The target was a uracil-DNA glycosylase-like domain-containing protein from Lacticaseibacillus.

Target sequence: MRQPIPNTQGFLAGFGNPKPRLILVGEAPGETELTSHRPFSGRAGAKLALMLDVLGLTRADVFITVSFPRRPIRLNEKTQRVVNRPPTANEILADADLLDCELSRLPQVPLLLMGNTAINRLYQGRVSDYAGQIIHHTLKHKRDQQLMFTGAVRTFAVCAHPAALLYRKQTEQATLAQLSAIKAQLLEDFA

Starting minibinder: MKKYNLIKDGFESKVENGNLDELKDMIKMFYEKNGIEESLFGKPVDDYDFDEIEEAIDYVLKRL

The predicted pose of the binder on its target:
């Protein structure tokens, strides 16, 4: 049983095809995801569907997980409403064993890291550093109470988080174009 | 090398990461610092729709 983490709610493990063509990694669950028990079931889910469509995939083809499996929250002082926030590095580290376990079960599957939280959880830099690239590198995993590059080389790409497409048409256009351009290399089958 | 405008870089990072609630707070802080709060859409930033958020993001980025 995992210890509680202050100012977080719920818990959501990754979900999807056990033999996926692609692993999608987002930031953390929101309120809707905790109720539905499915990643990307909120407003960003429609944008994820567009991204998958460009890749020639549906949710049935993929495994979807997150960098931090709890909903991180804070109080909006003006509205007095509980809202989402990004997880901290310490929060991500505390629950890192789940994502590491999920990825260890799918060692040959390429990844799409969606948003800067996922990129920094597993690699380095930010979305704008890698637009249109396929990356072959080790990923960060938890060792000795810190995240370190270790294990086998993986194949992955990065893009904006699907939620960003809700409020920025420029980001949507760029993201869909980038995914279309890298589709063949990212999803390349091996005999 | 490093950019001199770390505030702009931080804002752009939240845009890419889909952190809408963080972006709303950063927009409110920008408006407050620059005396803009009362004029852009005649309502609180917390009530902006996605089109209004898009316009607000562009407005802030042009001035950071």
């Amino acid at each position: 049983m995992r210890q509680p983490i202050p100012n977080t709610q719920g818990f959501l493990a990754g979900f999807g095809n056990p033999k996926p063509r692609l692993i999608l990694v987002g930031e953390a669950p929101g309120e809707t995801e905790l109720t539905s028990h499915r990643p990307f079931s909120g407003r960003a889910g429609a944008k994820l569907a567009l991204m998958l469509d460009v890749l020639g995939l549906t949710r049935a083809d993929v495994f979807i997980t997150v960098s931090f499996p709890r909903r991180p929250i804070r109080l909006n002082e003006k509205t007095q409403r509980v809202v989402n926030r990004p997880p901290t590095a310490n929060e991500i580290l505390a629950d890192a064993d789940l994502l590491d376990c999920e990825l260890s079960r799918l060692p040959q599957v390429p990844l799409l890291l969606m948003g800067n939280t996922a990129i920094n959880r597993l690699y380095q830099g930010r979305v704008s550093d890698y637009a249109g690239q396929i990356i072959h590198h080790t990923l960060k995993h938890k060792r000795d109470q810190q995240l370190m590059f270790t294990g086998a080389v993986r194949t992955f790409a990065v893009c904006a988080h699907p939620a960003a497409l809700l409020y920025r048409k420029q980001t949507e256009q760029a993201t869909l174009a980038q995914l279309s351009a890298i589709k063949a290399q990212l999803l390349e089958d091996f005999a | 090398m490093k950019k001199y405008n770390l505030i702009k870089d931080g804002f752009e990072s939240k845009v890419e990461n889909g952190n809408l609630d963080e972006l709303k707070d950063m927009i409110k802080m920008f408006y407050e610092k620059n005396g803009i709060e009362e004029s852009l859409f005649g309502k609180p930033v917390d009530d902006y729709d996605f089109d209004e958020i898009e316009e607000a993001i562009d407005y802030v980025l042009k001035r950071l």

All structures and binding effects here were model predictions, and experiments might show something different.

## Variant 1

According to the structural model, D21E with E54I greatly decreased binding relative to the starting design. No reliable pose emerged. Binder D21 had touched target R74 and V83, while E54, in helix 3, had rested against target Y167, R168 and K169. Isoleucine could not reproduce its salt bridge and hydrogen bond to K169, a plausible cost.

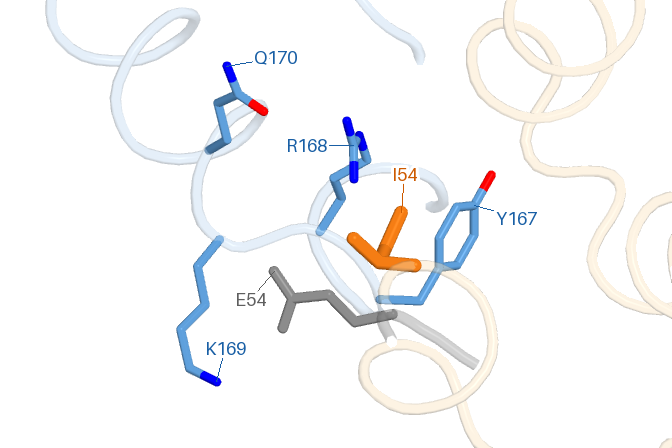
E54I overlaid on the earlier pose near target Y167, R168 and K169, with the old side chain gray, the new one orange and target residues blue. Dashes in these pictures mark polar contacts in a single prediction; the text goes by what most predictions agree on, which may be fewer bonds.

## Variant 2

The binder with K28Q and L61Q was predicted to underperform the starting design, which remained the current lead. Both positions had only grazed the target. Binder Q61 gained a hydrogen bond to target R168, but E16 lost its salt bridge to target R126, and new bridges formed elsewhere. These mixed changes offered no clear explanation.

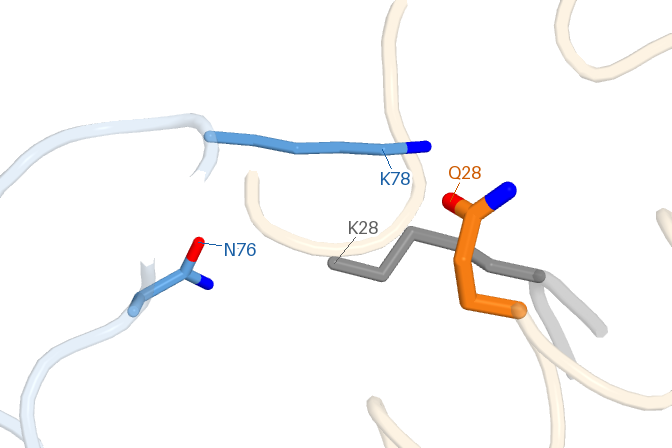
K28Q beside target N76 and K78.

## Variant 3

In silico, the affinity of the K28S and E54I variant declined sharply relative to the current lead. The model could not place it with confidence. Binder K28 had been peripheral, so suspicion fell on E54I, which again removed an acid from beside the target's basic R168 and K169, though it was never tested alone.

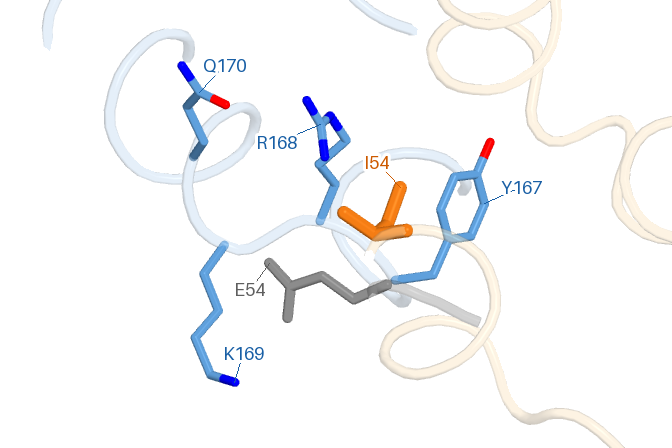
E54I superimposed on the earlier pose, with target Y167, R168 and K169.

## Variant 4

K14A with V15Y produced much weaker predicted binding. No dependable complex was found. In helix 1, binder K14 had only brushed target P86 and Y167, whereas the backbone of V15 had hydrogen-bonded to Y167. A bulky tyrosine may have crowded that close approach.

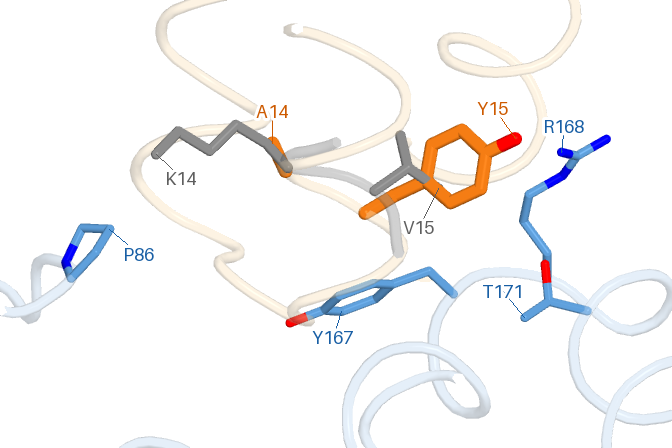
V15Y and K14A near target P86, Y167, R168 and T171.

## Variant 5

When introduced into this binder, E16P and D25H severely impaired modelled binding. The pose became uncertain. Binder E16 had engaged target N116, R126 and V127 and shared a backbone hydrogen bond with H161, while D25 had paired with target R74. Both salt-bridging acids were gone, and proline, which lacks a backbone NH, may also have distorted helix 1.

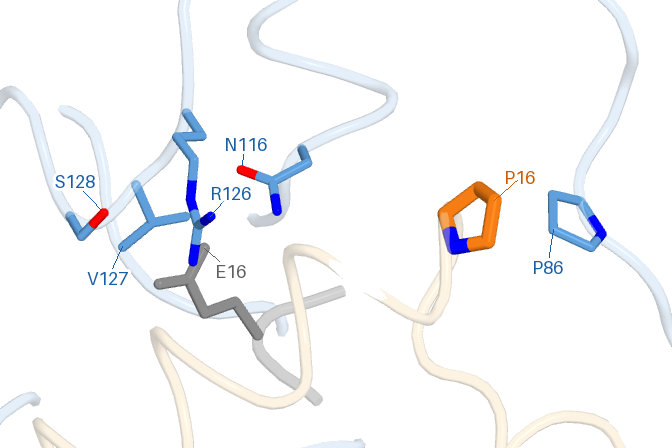
E16P placed on the earlier pose, near target N116, R126 and V127.

## Variant 6

According to the structural model, I7T with K14T increased binding, and this variant became the current lead. Binder position 7, in a loop, had no consistent target contact either way, and T14 only skimmed target Y167. The gains lay elsewhere: binder D9 formed a salt bridge with target R126, E16 settled against target N116, and N19 against target P86. Any benefit was probably indirect and could not be assigned to one mutation.

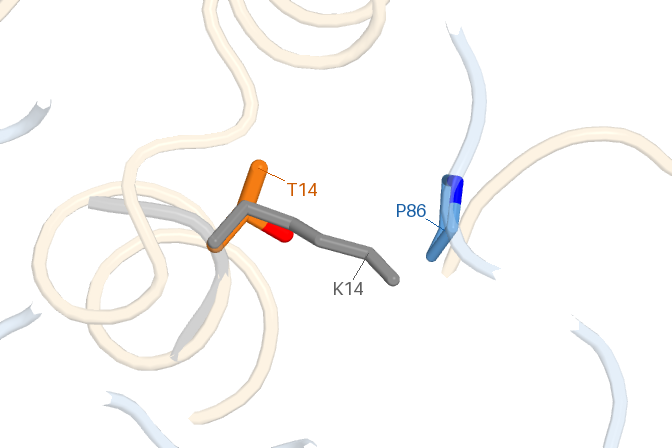
K14T beside target P86.

## Variant 7

The binder with F50V and E54K was predicted to fall far short of the current lead. Binder V50 still touched target R43, L166 and Y167, though with a smaller side chain. K54 kept only the Y167 contact, losing the packing against target R168 and K169 and the hydrogen bond to the K169 backbone. Repulsion from those two basic residues was a likely contributor.

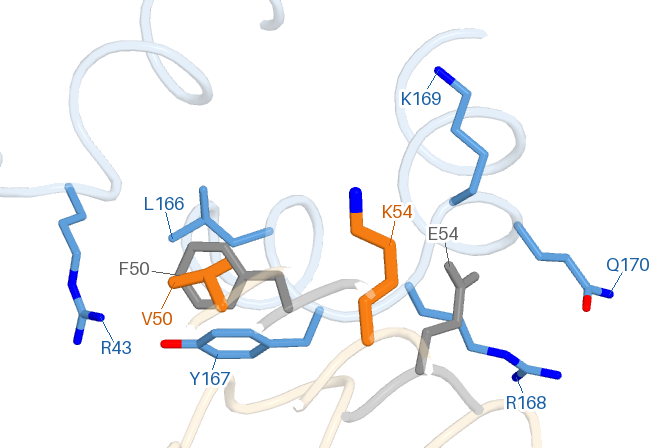
E54K and F50V with target R43, L166, Y167, R168 and K169.

## Variant 8

In silico, the affinity of the N17D and E54D variant dropped far below the current lead's. It had no trustworthy pose. Binder N17 had hydrogen-bonded to target E27 and T117 and to the backbone of N116 and T117. Aspartate removed its side-chain donor and would have brought negative charge near E27, probably a harsher change than shortening the acid at binder position 54.

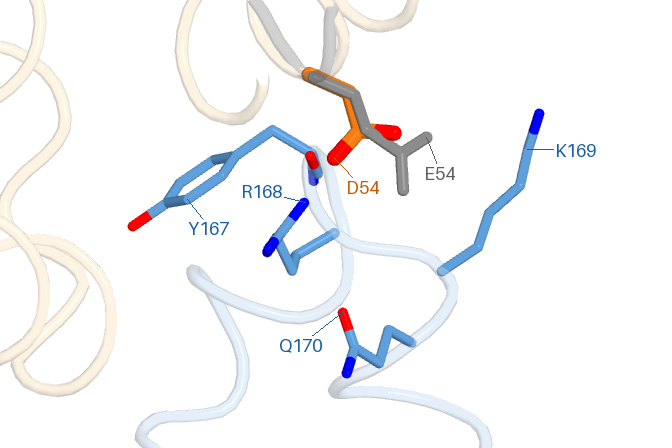
E54D overlaid on the earlier pose, near target Y167, R168 and K169.

## Variant 9

Together, K2R, K28A and E54D produced tighter predicted binding, and all three were carried forward as the current lead. Binder D54 kept the hydrogen bond to the target's K169 backbone and added a salt bridge and a backbone hydrogen bond to R168, so the shorter acid appeared to fit well. Binder R2 now lay against target R74 despite their like charges. A28 was marginal, but removing the lysine may have helped binder D46 form its new salt bridge with target K78. The tolerance of E54D here also pointed to N17D as the problem in variant 8.

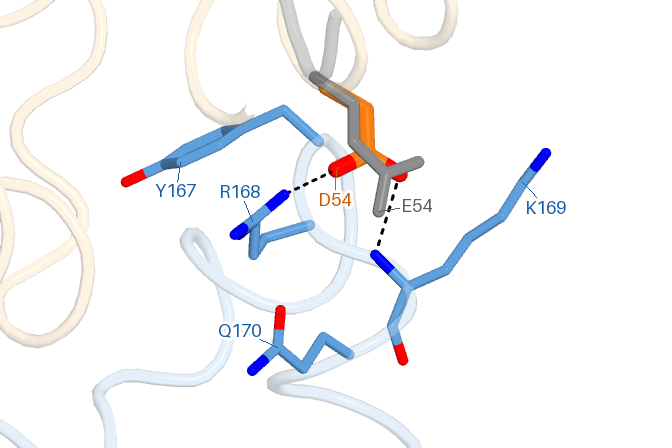
E54D with target Y167, R168, K169 and Q170.

## Variant 10

When introduced into this binder, R2K, V15I and L23I had little effect on computed binding, and the current lead stayed. Binder I15 and I23 preserved their predecessors' contacts with target Y167, and I15 still met R168, as suited conservative hydrophobic swaps. K2 no longer held against target R74, suggesting that this contact was dispensable.

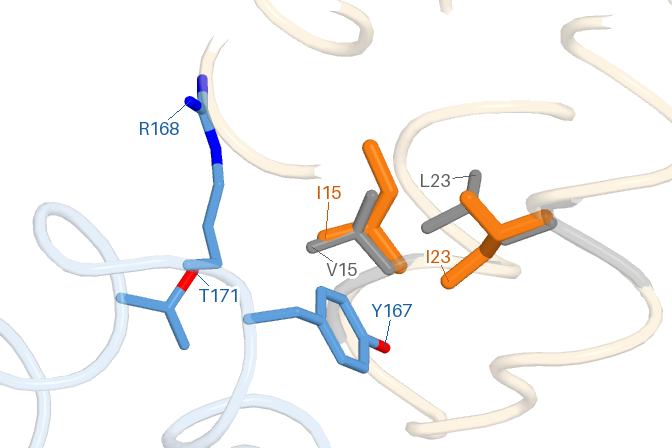
V15I and L23I near target Y167, R168 and T171.

## Variant 11

According to the structural model, R2F with N19T greatly decreased binding. No convincing pose remained. Binder N19, in the loop between helices 1 and 2, had hydrogen-bonded to target E27 and leaned on P86. A short, branched threonine may have missed E27 or strained the loop, although phenylalanine beside target R74 could also have contributed.

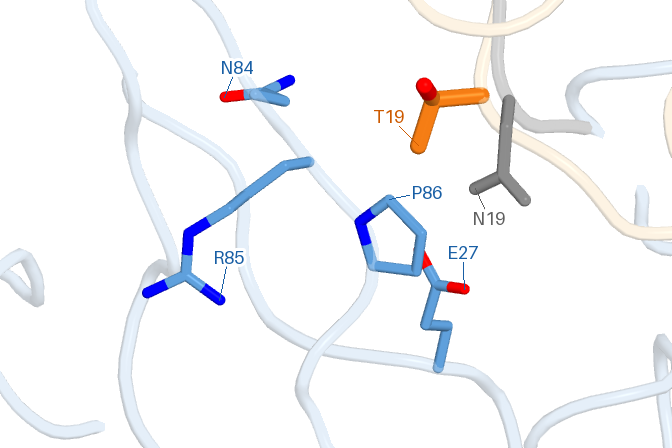
N19T laid onto the earlier pose, with target E27, R85 and P86.

## Variant 12

The binder with E12Y, N19G and D58E was expected to underperform the current lead. Binder position 12 stayed peripheral, and E58 kept the salt bridge to target R168. Glycine at 19 gave up the contacts with target E27 and P86, and binder E16 lost its polar links to target N116 and R126. The missing side chain at 19 seemed the likeliest cause.

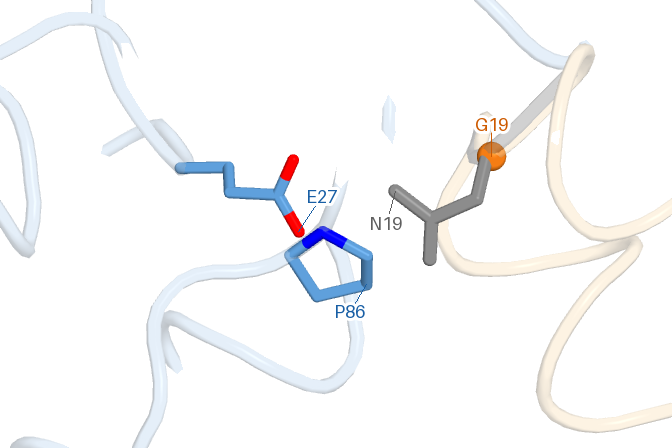
N19G beside target E27 and P86.

## Variant 13

In silico, the affinity of the R2K, N17D and N19R variant declined relative to the current lead. Binder K2 stayed near target R74. D17 held on to target N116 but lost E27 and T117, both of which R19 picked up, E27 through a salt bridge. Arginine may have partly compensated for N17D, since this variant, unlike variant 8, kept a defined pose.

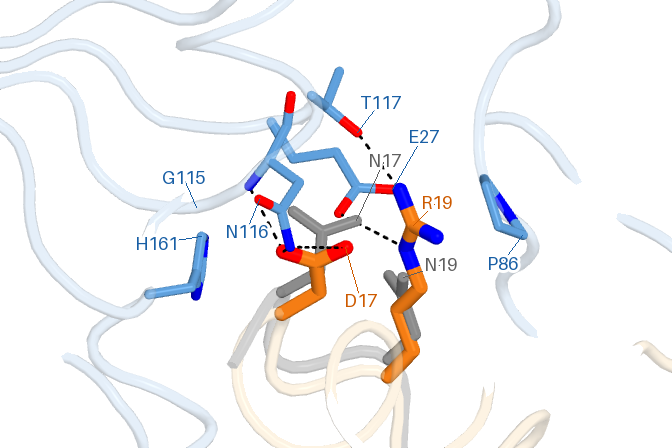
N17D and N19R with target E27, P86, N116 and T117.

## Variant 14

E16D, L20Q and E22D left predicted binding essentially unaltered and were not carried forward. Binder D16 lost the side-chain bonds to target N116 and R126 but kept its V127 contact and backbone bond to H161, which may have mattered more. Q20 still lay against target Y167. D22 retained the salt bridge to target R74 while giving up R85 and P86, hinting that charge counted more than length there.

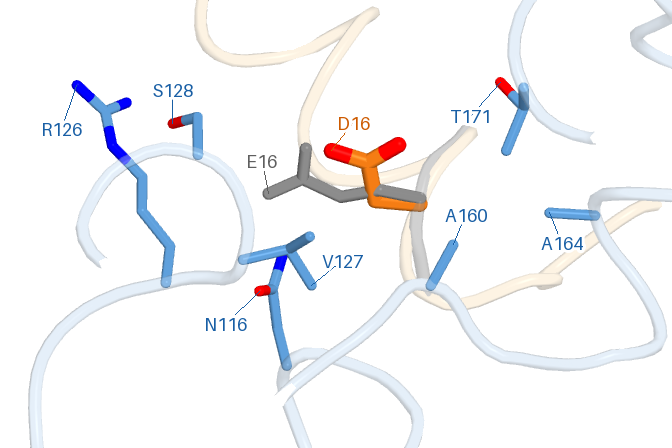
E16D near target N116, R126, V127 and S128.

## Variant 15

When introduced into this binder, D46E, F50H and D54S impaired modelled binding. Binder E46 lost the salt bridge to target K78, and H50 no longer reached target R43. S54 traded the aspartate's links to target R168 and K169 for a hydrogen bond to the Y167 backbone. The result again suggested a preference for an acid at 54, though the three losses could not be separated.

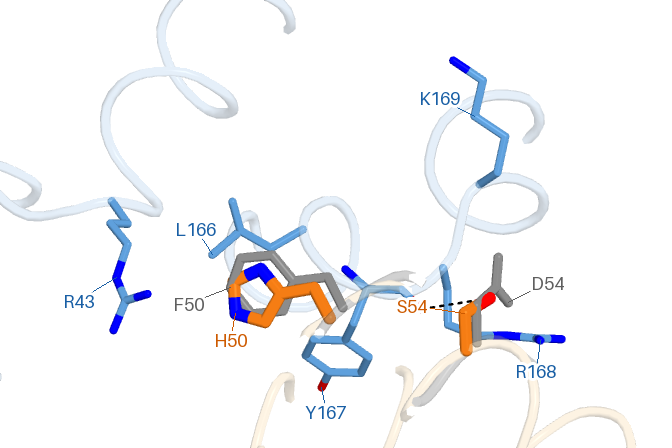
D54S and F50H with target R43, L166, Y167, R168 and K169.

## Variant 16

According to the structural model, E22Y with D58H decreased binding. Binder Y22 still touched target P86 but lost the salt bridge to R74, and H58 only grazed target R168, with which the aspartate had paired. New hydrogen bonds elsewhere apparently did not make up for removing two acids that faced arginines.

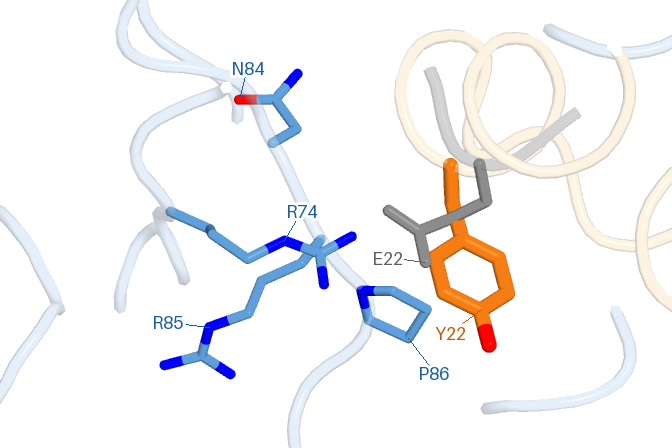
E22Y near target R74, R85 and P86.

## Variant 17

The binder with N17H, I57E and D58Y was predicted to bind far more weakly than the current lead. Its placement was unreliable. Histidine probably fitted poorly into binder N17's network with target E27, N116 and T117. In helix 3, I57E put a charge where a hydrophobic side chain had covered target Y167, and D58Y removed a salt bridge partner for target R168. Any of these could have contributed.

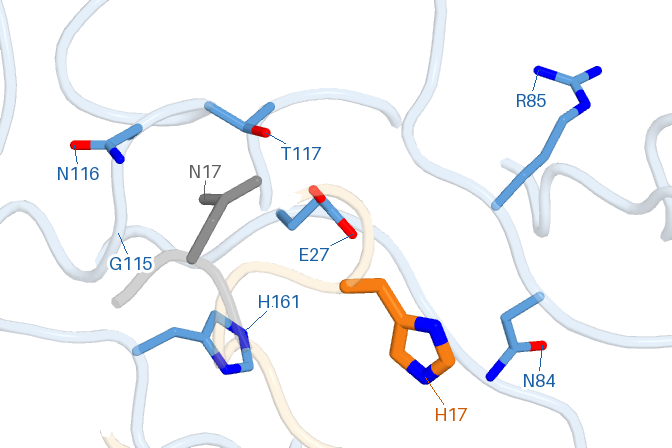
N17H superimposed on the earlier pose, with target E27, N116 and T117.

## Variant 18

In silico, the affinity of the R2K, E22I and L23H variant fell below the current lead's. Binder K2 remained near target R74, and H23 added a hydrogen bond to target Y167. I22 kept target P86 but could not bridge to R74. As with E22Y, losing this acid was a plausible cause.

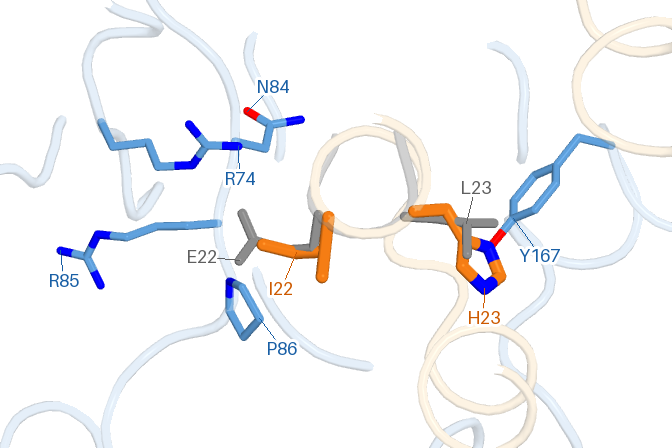
E22I and L23H with target R74, R85, P86 and Y167.

## Final design and target preferences

Variant 9 was the best design overall. It carried K2R, I7T, K14T, K28A and E54D, had a confidently modelled interface, and was predicted to bind better than the start.

Final sequence: MRKYNLTKDGFESTVENGNLDELKDMIAMFYEKNGIEESLFGKPVDDYDFDEIDEAIDYVLKRL

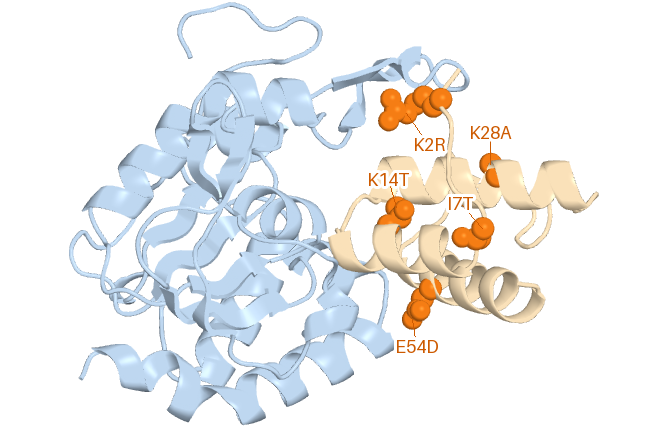
The final complex, with the target pale blue, the binder pale orange and side chains changed from the start as orange spheres.

The predictions favored acids facing the target's basic residues: binder positions 54 and 58 by R168 and K169, and 22 by R74, where D25 also paired. Either aspartate or glutamate served at 22 and 54, and the best design had aspartate at 54. Around target Y167, they favored mostly hydrophobic side chains at binder positions 15, 23, 50, 53 and 57, while 20 tolerated glutamine. Asparagines at binder 17 and 19 suited the polar patch at target E27, N116 and T117, and binder 16 appeared to need its backbone bond to target H161 more than a long side chain.

Since mutations always came in groups, the cautions were inferences. The predictions argued against neutral or basic residues at binder 22 and 54, aromatic residues at 15 and 58, proline at 16, and replacing either N17 or N19.